Designing a nanobody against Cmr5

The target is Cmr5 from Bacillota, a protein associated with the CRISPR type III-B/RAMP module.

Target sequence: MKQVCEKENNKTKTEYRALVRSLPSMIQTNGFAAVIAFLYAKRLKNTPHQKVYQTIFDWLKQQGILNSSDKEFIEAVTKQNRDGYKRMTWETMSLLDWLKRFAEGMIEVEPIKRQEAE

Starting nanobody: QVQLQESGGGLVQPGGSLRLSCAASGFTSGLYIMSWVRQAPGEGREWVSSISTDTGFAYYDDSVKGRFTIARDNVKNTLYLLMDSLKSDDTAVYYCTTERFLGGSRREETVWGQGTQVTVSS

The two are predicted to dock like this:
């Protein structure tokens, strides 16, 4: 029934908003690997933690930072060298910033005008 | 190259309902945010609602919460805005927009449709 799904979605999307708002500072404070382990520990089907965990994993594979054949995000993270770890961190921070702006309704409403750039 | 075309606007009385559609073509794989943005005569553009293609979660400006519903049909690549309890303040041109995340600090420029007029008048 759509009514029940709407209530769960409203709670879940509120928790998702809170999560994507908090994750960047958690990464800065605790490090990328620790945050991925946190999401892993909290992941259950259809939770905000699982959704963000999977979104980051899929994105990093799409960027070629992780191997497209990797099946376990947490294991793939531990196999990265220092440069790979830095790339994962930078890409994830950029992704989270984009998701945060979406969840907060900070969508740009004006086209970029060339004359203002000059 | 994404192209967007809105439809479903019209004249409606206060308290009435409308359903806007935005047909989208040219999507490639990736993370997209699709949005409705409106512009009333003589005013700036105002964000109305957005939905993520990743999660399907939707968020709304406070002025439309509880009255408007954004929805997406992934099979038809169509974005909808279901508008209930319309007020004269809702009179505007409604634009469908989309933005693709590119990674790093880069974003694809937002793509805009041409707009559909909604007029709420007694």
């Amino acid at each position: 029934m759509k009514q029940v799904c709407e209530k769960e979605n409203n709670k879940t999307k509120t928790e998702y908003r809170a999560l994507v708002r908090s994750l960047p500072s958690m990464i800065q404070t605790n490090g990328f690997a620790a945050v991925i382990a946190f999401l892993y520990a909290k992941r259950l089907k259809n939770t905000p933690h699982q959704k963000v965990y999977q979104t980051i994993f899929d994105w990093l594979k799409q960027q070629g930072i992780l191997n497209s054949s990797d099946k376990e995000f947490i294991e793939a993270v531990t196999k990265q060298n220092r440069d790979g770890y830095k790339r994962m961190t930078w890409e994830t921070m950029s992704l989270l910033d984009w998701l945060k702006r979406f969840a907060e309704g900070m969508i740009e409403v004006e086209p970029i005008k060339r004359q203002e750039a000059e | 190259q994404v192209q967007l075309q809105e439809s479903g606007g019209g004249l409606v009385q206060p308290g009435g309902s409308l359903r806007l559609s935005c047909a989208a073509s040219g999507f490639t794989s990736g993370l997209y945010i699709m949005s409705w943005v409106r512009q009333a005569p003589g005013e700036g553009r105002e964000w109305v609602s957005s939905i993520s293609t990743d999660t399907g979660f939707a968020y709304y400006d406070d002025s439309v919460k509880g009255r408007f519903t954004i929805a997406r049909d992934n099979v038809k690549n169509t974005l909808y805005l279901l508008m209930d309890s319309l007020k004269s303040d809702d009179t505007a041109v409604y634009y469908c927009t989309t933005e693709r995340f590119l990674g790093g600090s880069r974003r694809e420029e937002t793509v805009w449709g041409q707009g559909t007029q909604v007029t709420v008048s007694s």

The site is mostly helical, including target K13, Y16, W59 and a stretch from W90 to A103, followed by loop residues G105, I107 and V109. Numbering is sequential along each chain and follows no antibody scheme. All structures and binding outcomes here are computed, not measured. Each mutant is made from the current lead, initially the starting nanobody, and compared with it. Mutations are always in the binder.

1. Problem: L31 in CDR1 rests against target W59 and W98. What does L31→I do? Solution: The mutant is predicted to bind more weakly and has no reliable pose. Isoleucine is similarly hydrophobic, so its branch nearer the backbone may be the difficulty.

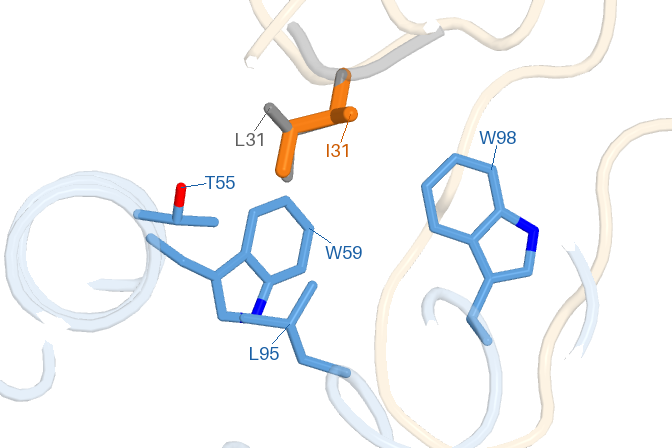
L31→I beside target W59 and W98, with the old side chain gray, the new one orange and target residues blue. These views use one predicted model apiece and draw its polar contacts as dashes; the description keeps to bonds found in a majority of the models.

2. Problem: L31 shares target W59 and W98 with CDR3's F101, which also meets target S94 and L95. How does L31→N + F101→H fare? Solution: The pair is computed to be strongly unfavorable. No dependable pose emerges, but polar groups probably suit this hydrophobic patch poorly.

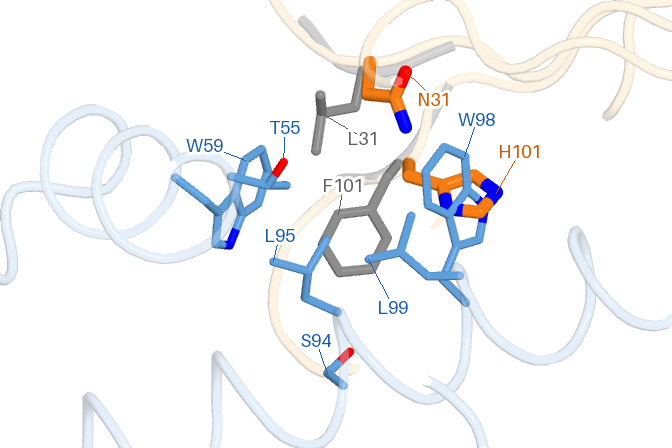
L31→N + F101→H overlaid on the lead's pose, near target W59, L95 and W98.

3. Problem: F101 covers that patch, while the backbone of CDR3's G104 hydrogen-bonds to target E91 and S94. What follows from F101→P + G104→A? Solution: Predicted binding is far weaker, with the pose unresolved. Proline removes the aromatic ring and constrains the backbone, although this pair alone cannot assign blame.

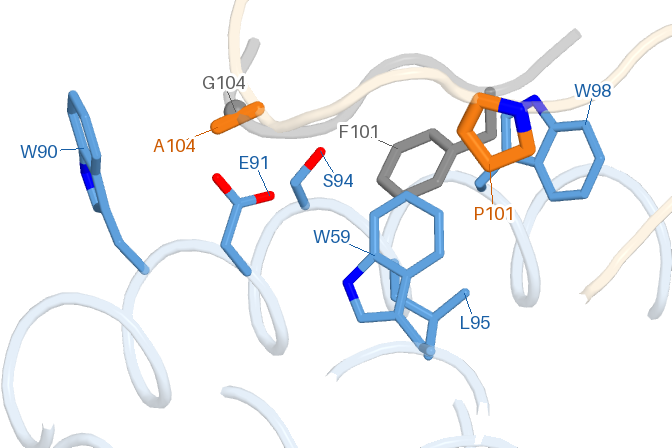
F101→P + G104→A near target W59, E91 and W98.

4. Problem: What does G104→A do alone, at the position bonded to target E91 and S94? Solution: This mutant is predicted to bind more tightly and becomes the current lead. Alanine keeps the bond to target E91, loses that to S94 and packs against W90 and E91. Binder R107 also no longer sits near the like-charged target R101. The added methyl plausibly improves packing, and the result implicates proline in the previous mutant.

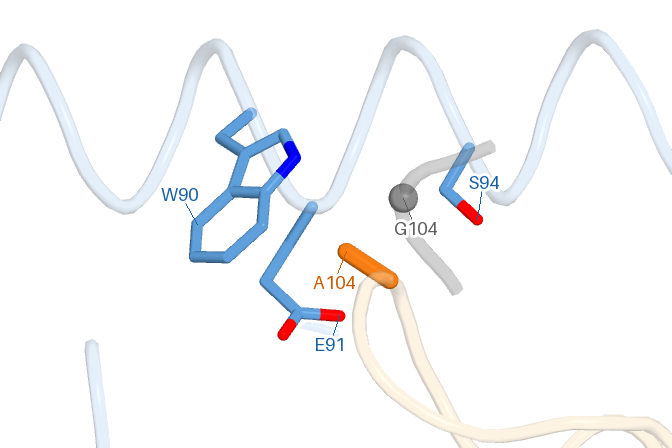
G104→A beside target W90, E91 and S94.

5. Problem: G30 in CDR1 grazes target Q62, and F101 lies against target W59, S94, L95 and W98. What about G30→T + F101→W? Solution: The combination is computed to be highly unfavorable and yields no trustworthy pose. Tryptophan may be too bulky, or threonine may distort CDR1.

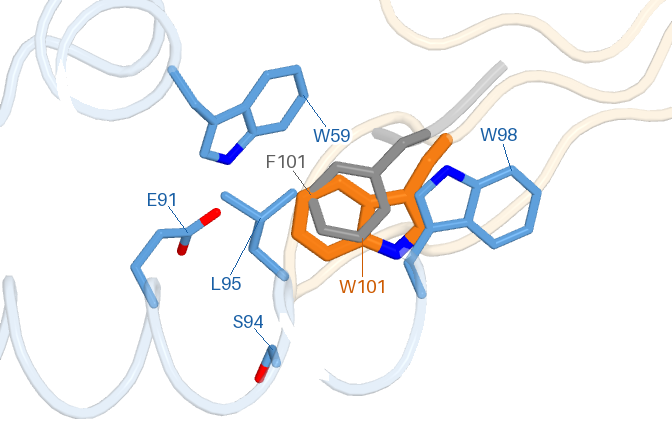
F101→W among target W59, L95 and W98.

6. Problem: G56 in CDR2 brushes target C5, while CDR3's E108 contacts target W98 and forms a salt bridge with target R101. How does G56→D + E108→Q compare? Solution: Tighter binding is predicted, and both mutations join the current lead. D56 makes no stable contact, and Q108 only skims target W98. The contacts do not explain the gain, which comes despite a lost salt bridge.

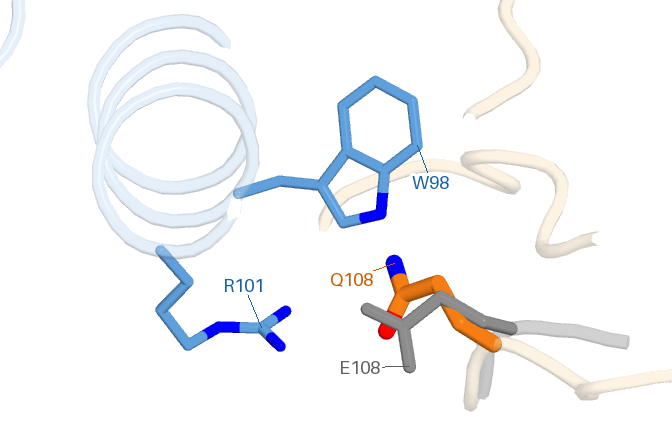
E108→Q near target W98 and R101.

7. Problem: I33 in CDR1 sits against target W98 and F102. What is the effect of I33→M? Solution: The mutant is predicted to bind much more weakly, and its placement is uncertain. These aromatic rings may need a compact, branched partner rather than a long, flexible one.

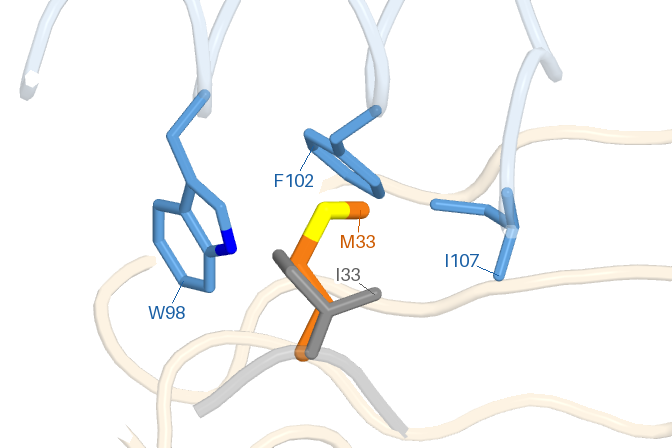
I33→M overlaid on the lead's pose, near target W98, F102 and I107.

8. Problem: I51 in CDR2 lightly touches target F102, as CDR3's R100 does target Q62 and W98. What comes of I51→L + R100→L? Solution: The pair is computed to be very unfavorable, without a reliable pose. Such marginal contacts do not explain the loss, though either residue might support its loop's shape.

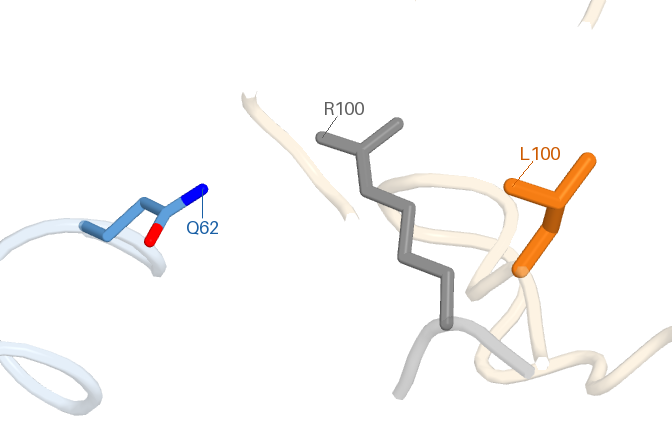
R100→L overlaid on the lead's pose, near target Q62.

9. Problem: R107 in CDR3 has no persistent target contact in the current lead. What does R107→G do? Solution: It is computed to be favorable and is carried forward. Glycine makes no steady contact either, and framework R45 loses its packing against target V109. The contacts offer no explanation, but added flexibility or reduced positive charge might help.

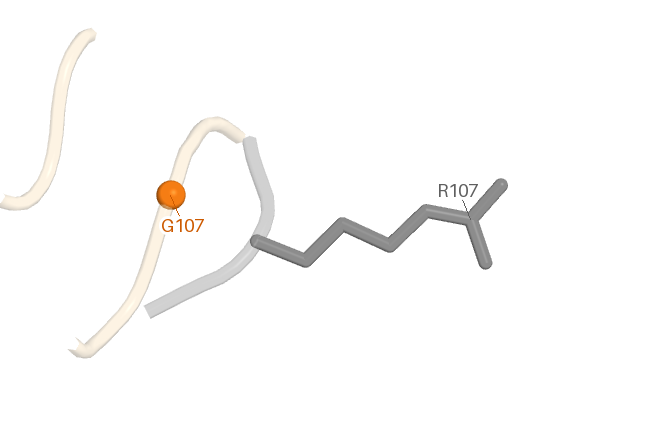
R107→G, with no target residue close enough to draw.

10. Problem: F101 spans target W59, S94, L95 and W98. How does F101→N fare? Solution: Far weaker binding is predicted, and no pose can be trusted. This single mutation isolates the position and suggests that a small polar amide cannot replace the ring's broad hydrophobic face.

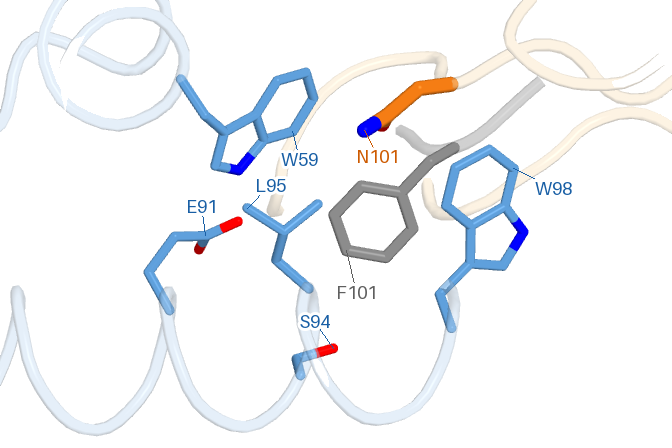
F101→N overlaid on the lead's pose, near target W59, L95 and W98.

11. Problem: G103 in CDR3 skims target W59, E91 and S94. What happens with G103→A? Solution: The mutation is computed to be strongly unfavorable. Alanine grazes target W59, Q63 and E91, and binder F57 gains packing on target K51. These changes do not account for the loss, so the loop may need glycine's backbone freedom here.

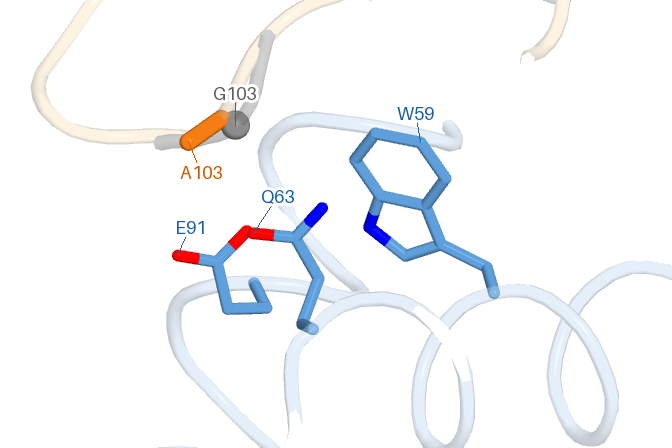
G103→A beside target W59, Q63 and E91.

12. Problem: E99 in CDR3 hydrogen-bonds to target W98 and forms a salt bridge with target R101. What does E99→V do? Solution: The mutant is predicted to bind far more weakly. Valine only brushes target W98. Binder R45 and F57 gain packing on target P111 and K51, respectively, and binder Q108 hydrogen-bonds to target W98, but these apparently cannot replace the carboxylate's two interactions.

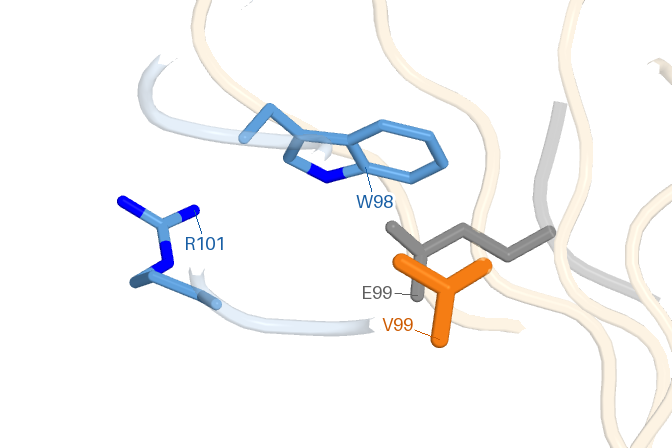
E99→V near target W98 and R101.

13. Problem: F101 occupies the patch around target W59, and A104 rests on target W90 and E91. How does F101→L + A104→H compare? Solution: Much weaker binding is predicted. L101 loses target S94, H104 keeps its backbone bond but not its packing with target E91, and binder L31 loses target W59. Poorer fit probably outweighs new contacts from binder E99 and Q108 to target W98, and from binder L102 to target Q63.

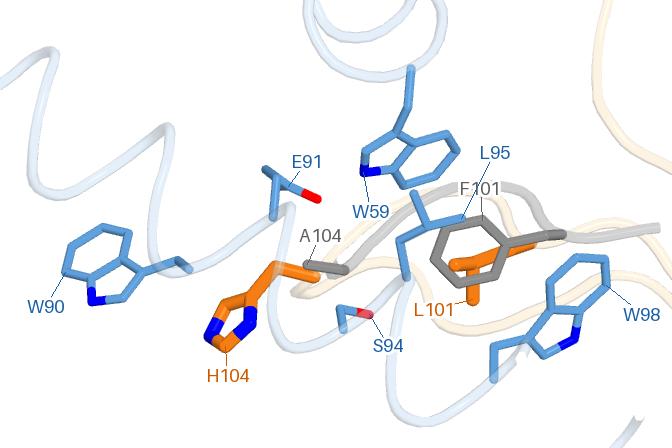
F101→L + A104→H near target W59, W90, E91 and W98.

14. Problem: S52 in CDR2 lies against target F102. What follows from S52→V? Solution: The change is computed to be unfavorable. Valine holds no stable contact, although binder F57 picks up target K51. The space beside target F102 may suit only a small side chain.

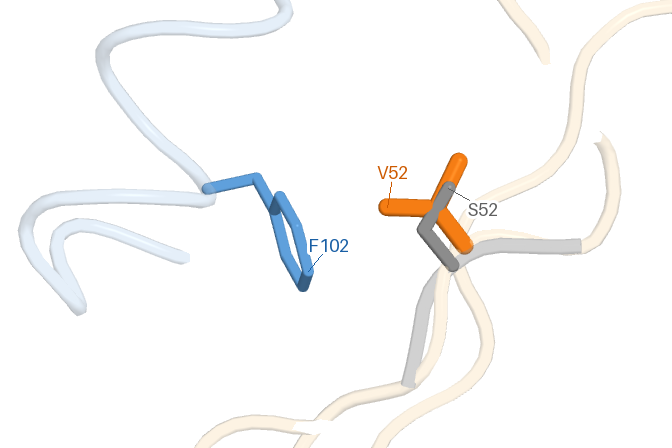
S52→V beside target F102.

15. Problem: In CDR1, L31 meets target W59 and W98, and S35 grazes target I107. What about L31→N + S35→T? Solution: This mutant is predicted to bind more weakly. The pose shifts, N31 only skims target W98, and binder A104 loses packing on target E91. T35 still grazes target I107, so lost leucine packing is the likelier cause, though it is not isolated.

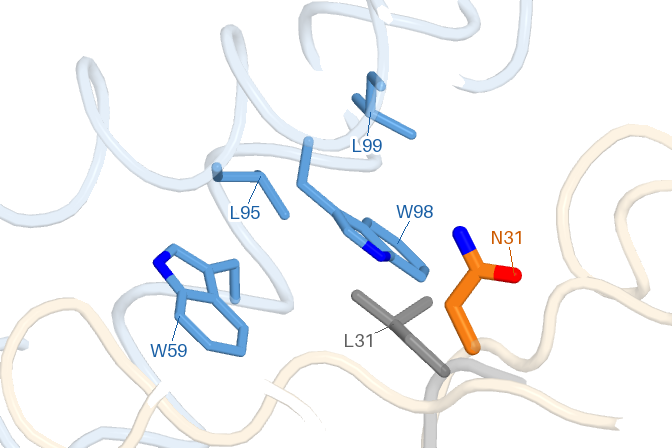
L31→N near target W59 and W98.

16. Problem: E99 bonds to target W98 and R101, while G103 brushes target W59, E91 and S94. How does E99→L + G103→A fare? Solution: The pair is computed to be highly unfavorable, with no dependable pose. Both probably contribute, since removing the carboxylate and adding this methyl were each costly alone.

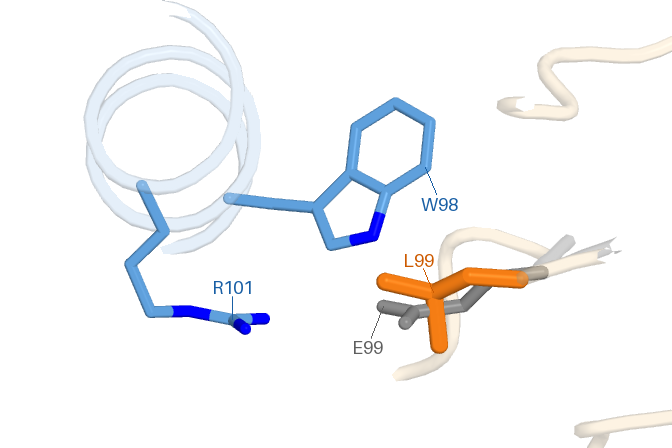
E99→L overlaid on the lead's pose, near target W98 and R101.

17. Problem: F101 covers the hydrophobic patch, and its neighbor L102 lightly touches target W59 and Q63. What does F101→W + L102→W do? Solution: Binding is predicted to be far weaker. Both tryptophans keep their predecessors' partners, but the pose shifts and binder E99 loses its bonds to target W98 and R101. The added bulk may push that glutamate out of position.

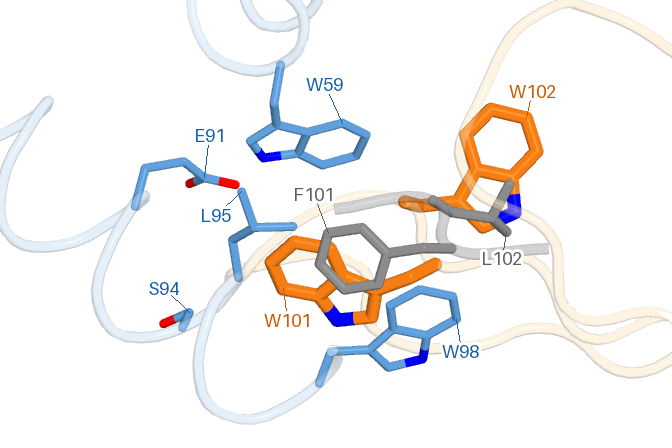
F101→W + L102→W near target W59, L95 and W98.

18. Problem: F57 in CDR2 rests on target T12, K13 and Y16, and F101 on the patch around target W59. What comes of F57→E + F101→V? Solution: The combination is computed to be very unfavorable and leaves the pose unresolved. Removing both rings probably strips packing from two separate areas.

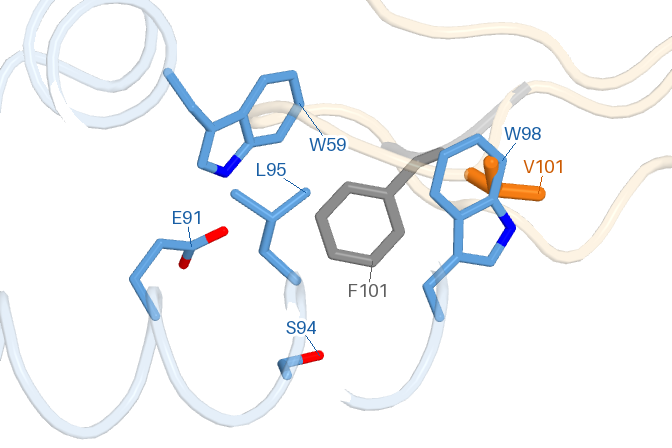
F101→V overlaid on the lead's pose, near target W59, L95 and W98.

19. Problem: L31 contacts target W59 and W98, and its neighbor Y32 brushes the latter. How does L31→F + Y32→F compare? Solution: Weaker binding is predicted. F31 keeps target W98 but loses W59, and F32 has no steady contact, although binder E99 gains packing on target W98. A rigid ring may bridge the tryptophans less well than leucine, but the lost tyrosine hydroxyl could also matter.

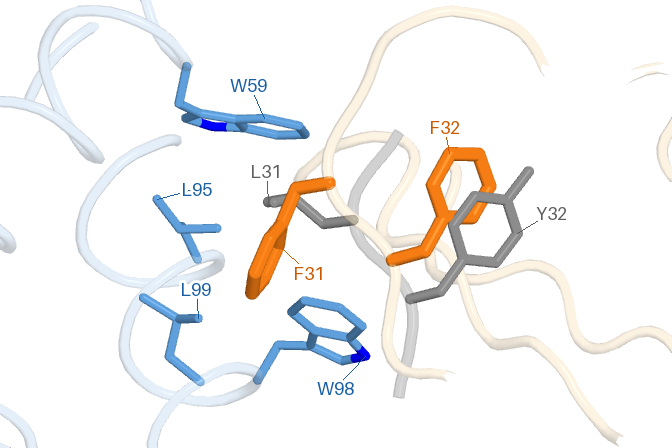
L31→F + Y32→F near target W59 and W98.

The best design overall is mutant 9, carrying G56→D + G104→A + R107→G + E108→Q. It is predicted to bind far more tightly than the starting nanobody.

Final nanobody: QVQLQESGGGLVQPGGSLRLSCAASGFTSGLYIMSWVRQAPGEGREWVSSISTDTDFAYYDDSVKGRFTIARDNVKNTLYLLMDSLKSDDTAVYYCTTERFLGASRGQETVWGQGTQVTVSS

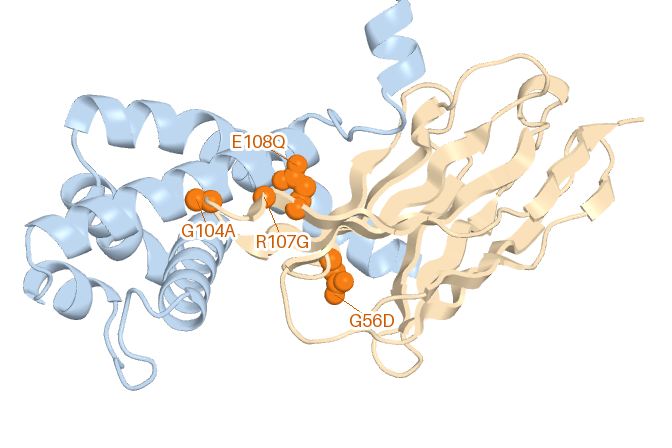
The final complex, with the target pale blue, the binder pale orange and side chains that differ from the start as orange spheres.

The predictions favor closely fitted hydrophobic side chains on this target's aromatic surface: binder L31 and F101 on target W59 and W98, and binder I33 on target W98 and F102. Beside them, binder E99 supplies a carboxylate for target W98 and R101. Small residues are favored at binder S52, G103 and A104, the last fitting against target W90 and E91. In the modeled complex, the rings of binder F57 and Y59 cover the helix around target K13, binder D54 hydrogen-bonds to target T55, and framework V37 and W47 meet the loop around target V109, though none was mutated alone.

The predictions also favor binder G107 and the pairing of D56 with Q108, for reasons the contacts leave open. They argue against polar residues on the hydrophobic patch, hydrophobic replacements for binder E99, extra bulk at binder positions 101 to 103, and even conservative changes of shape at binder L31 and I33.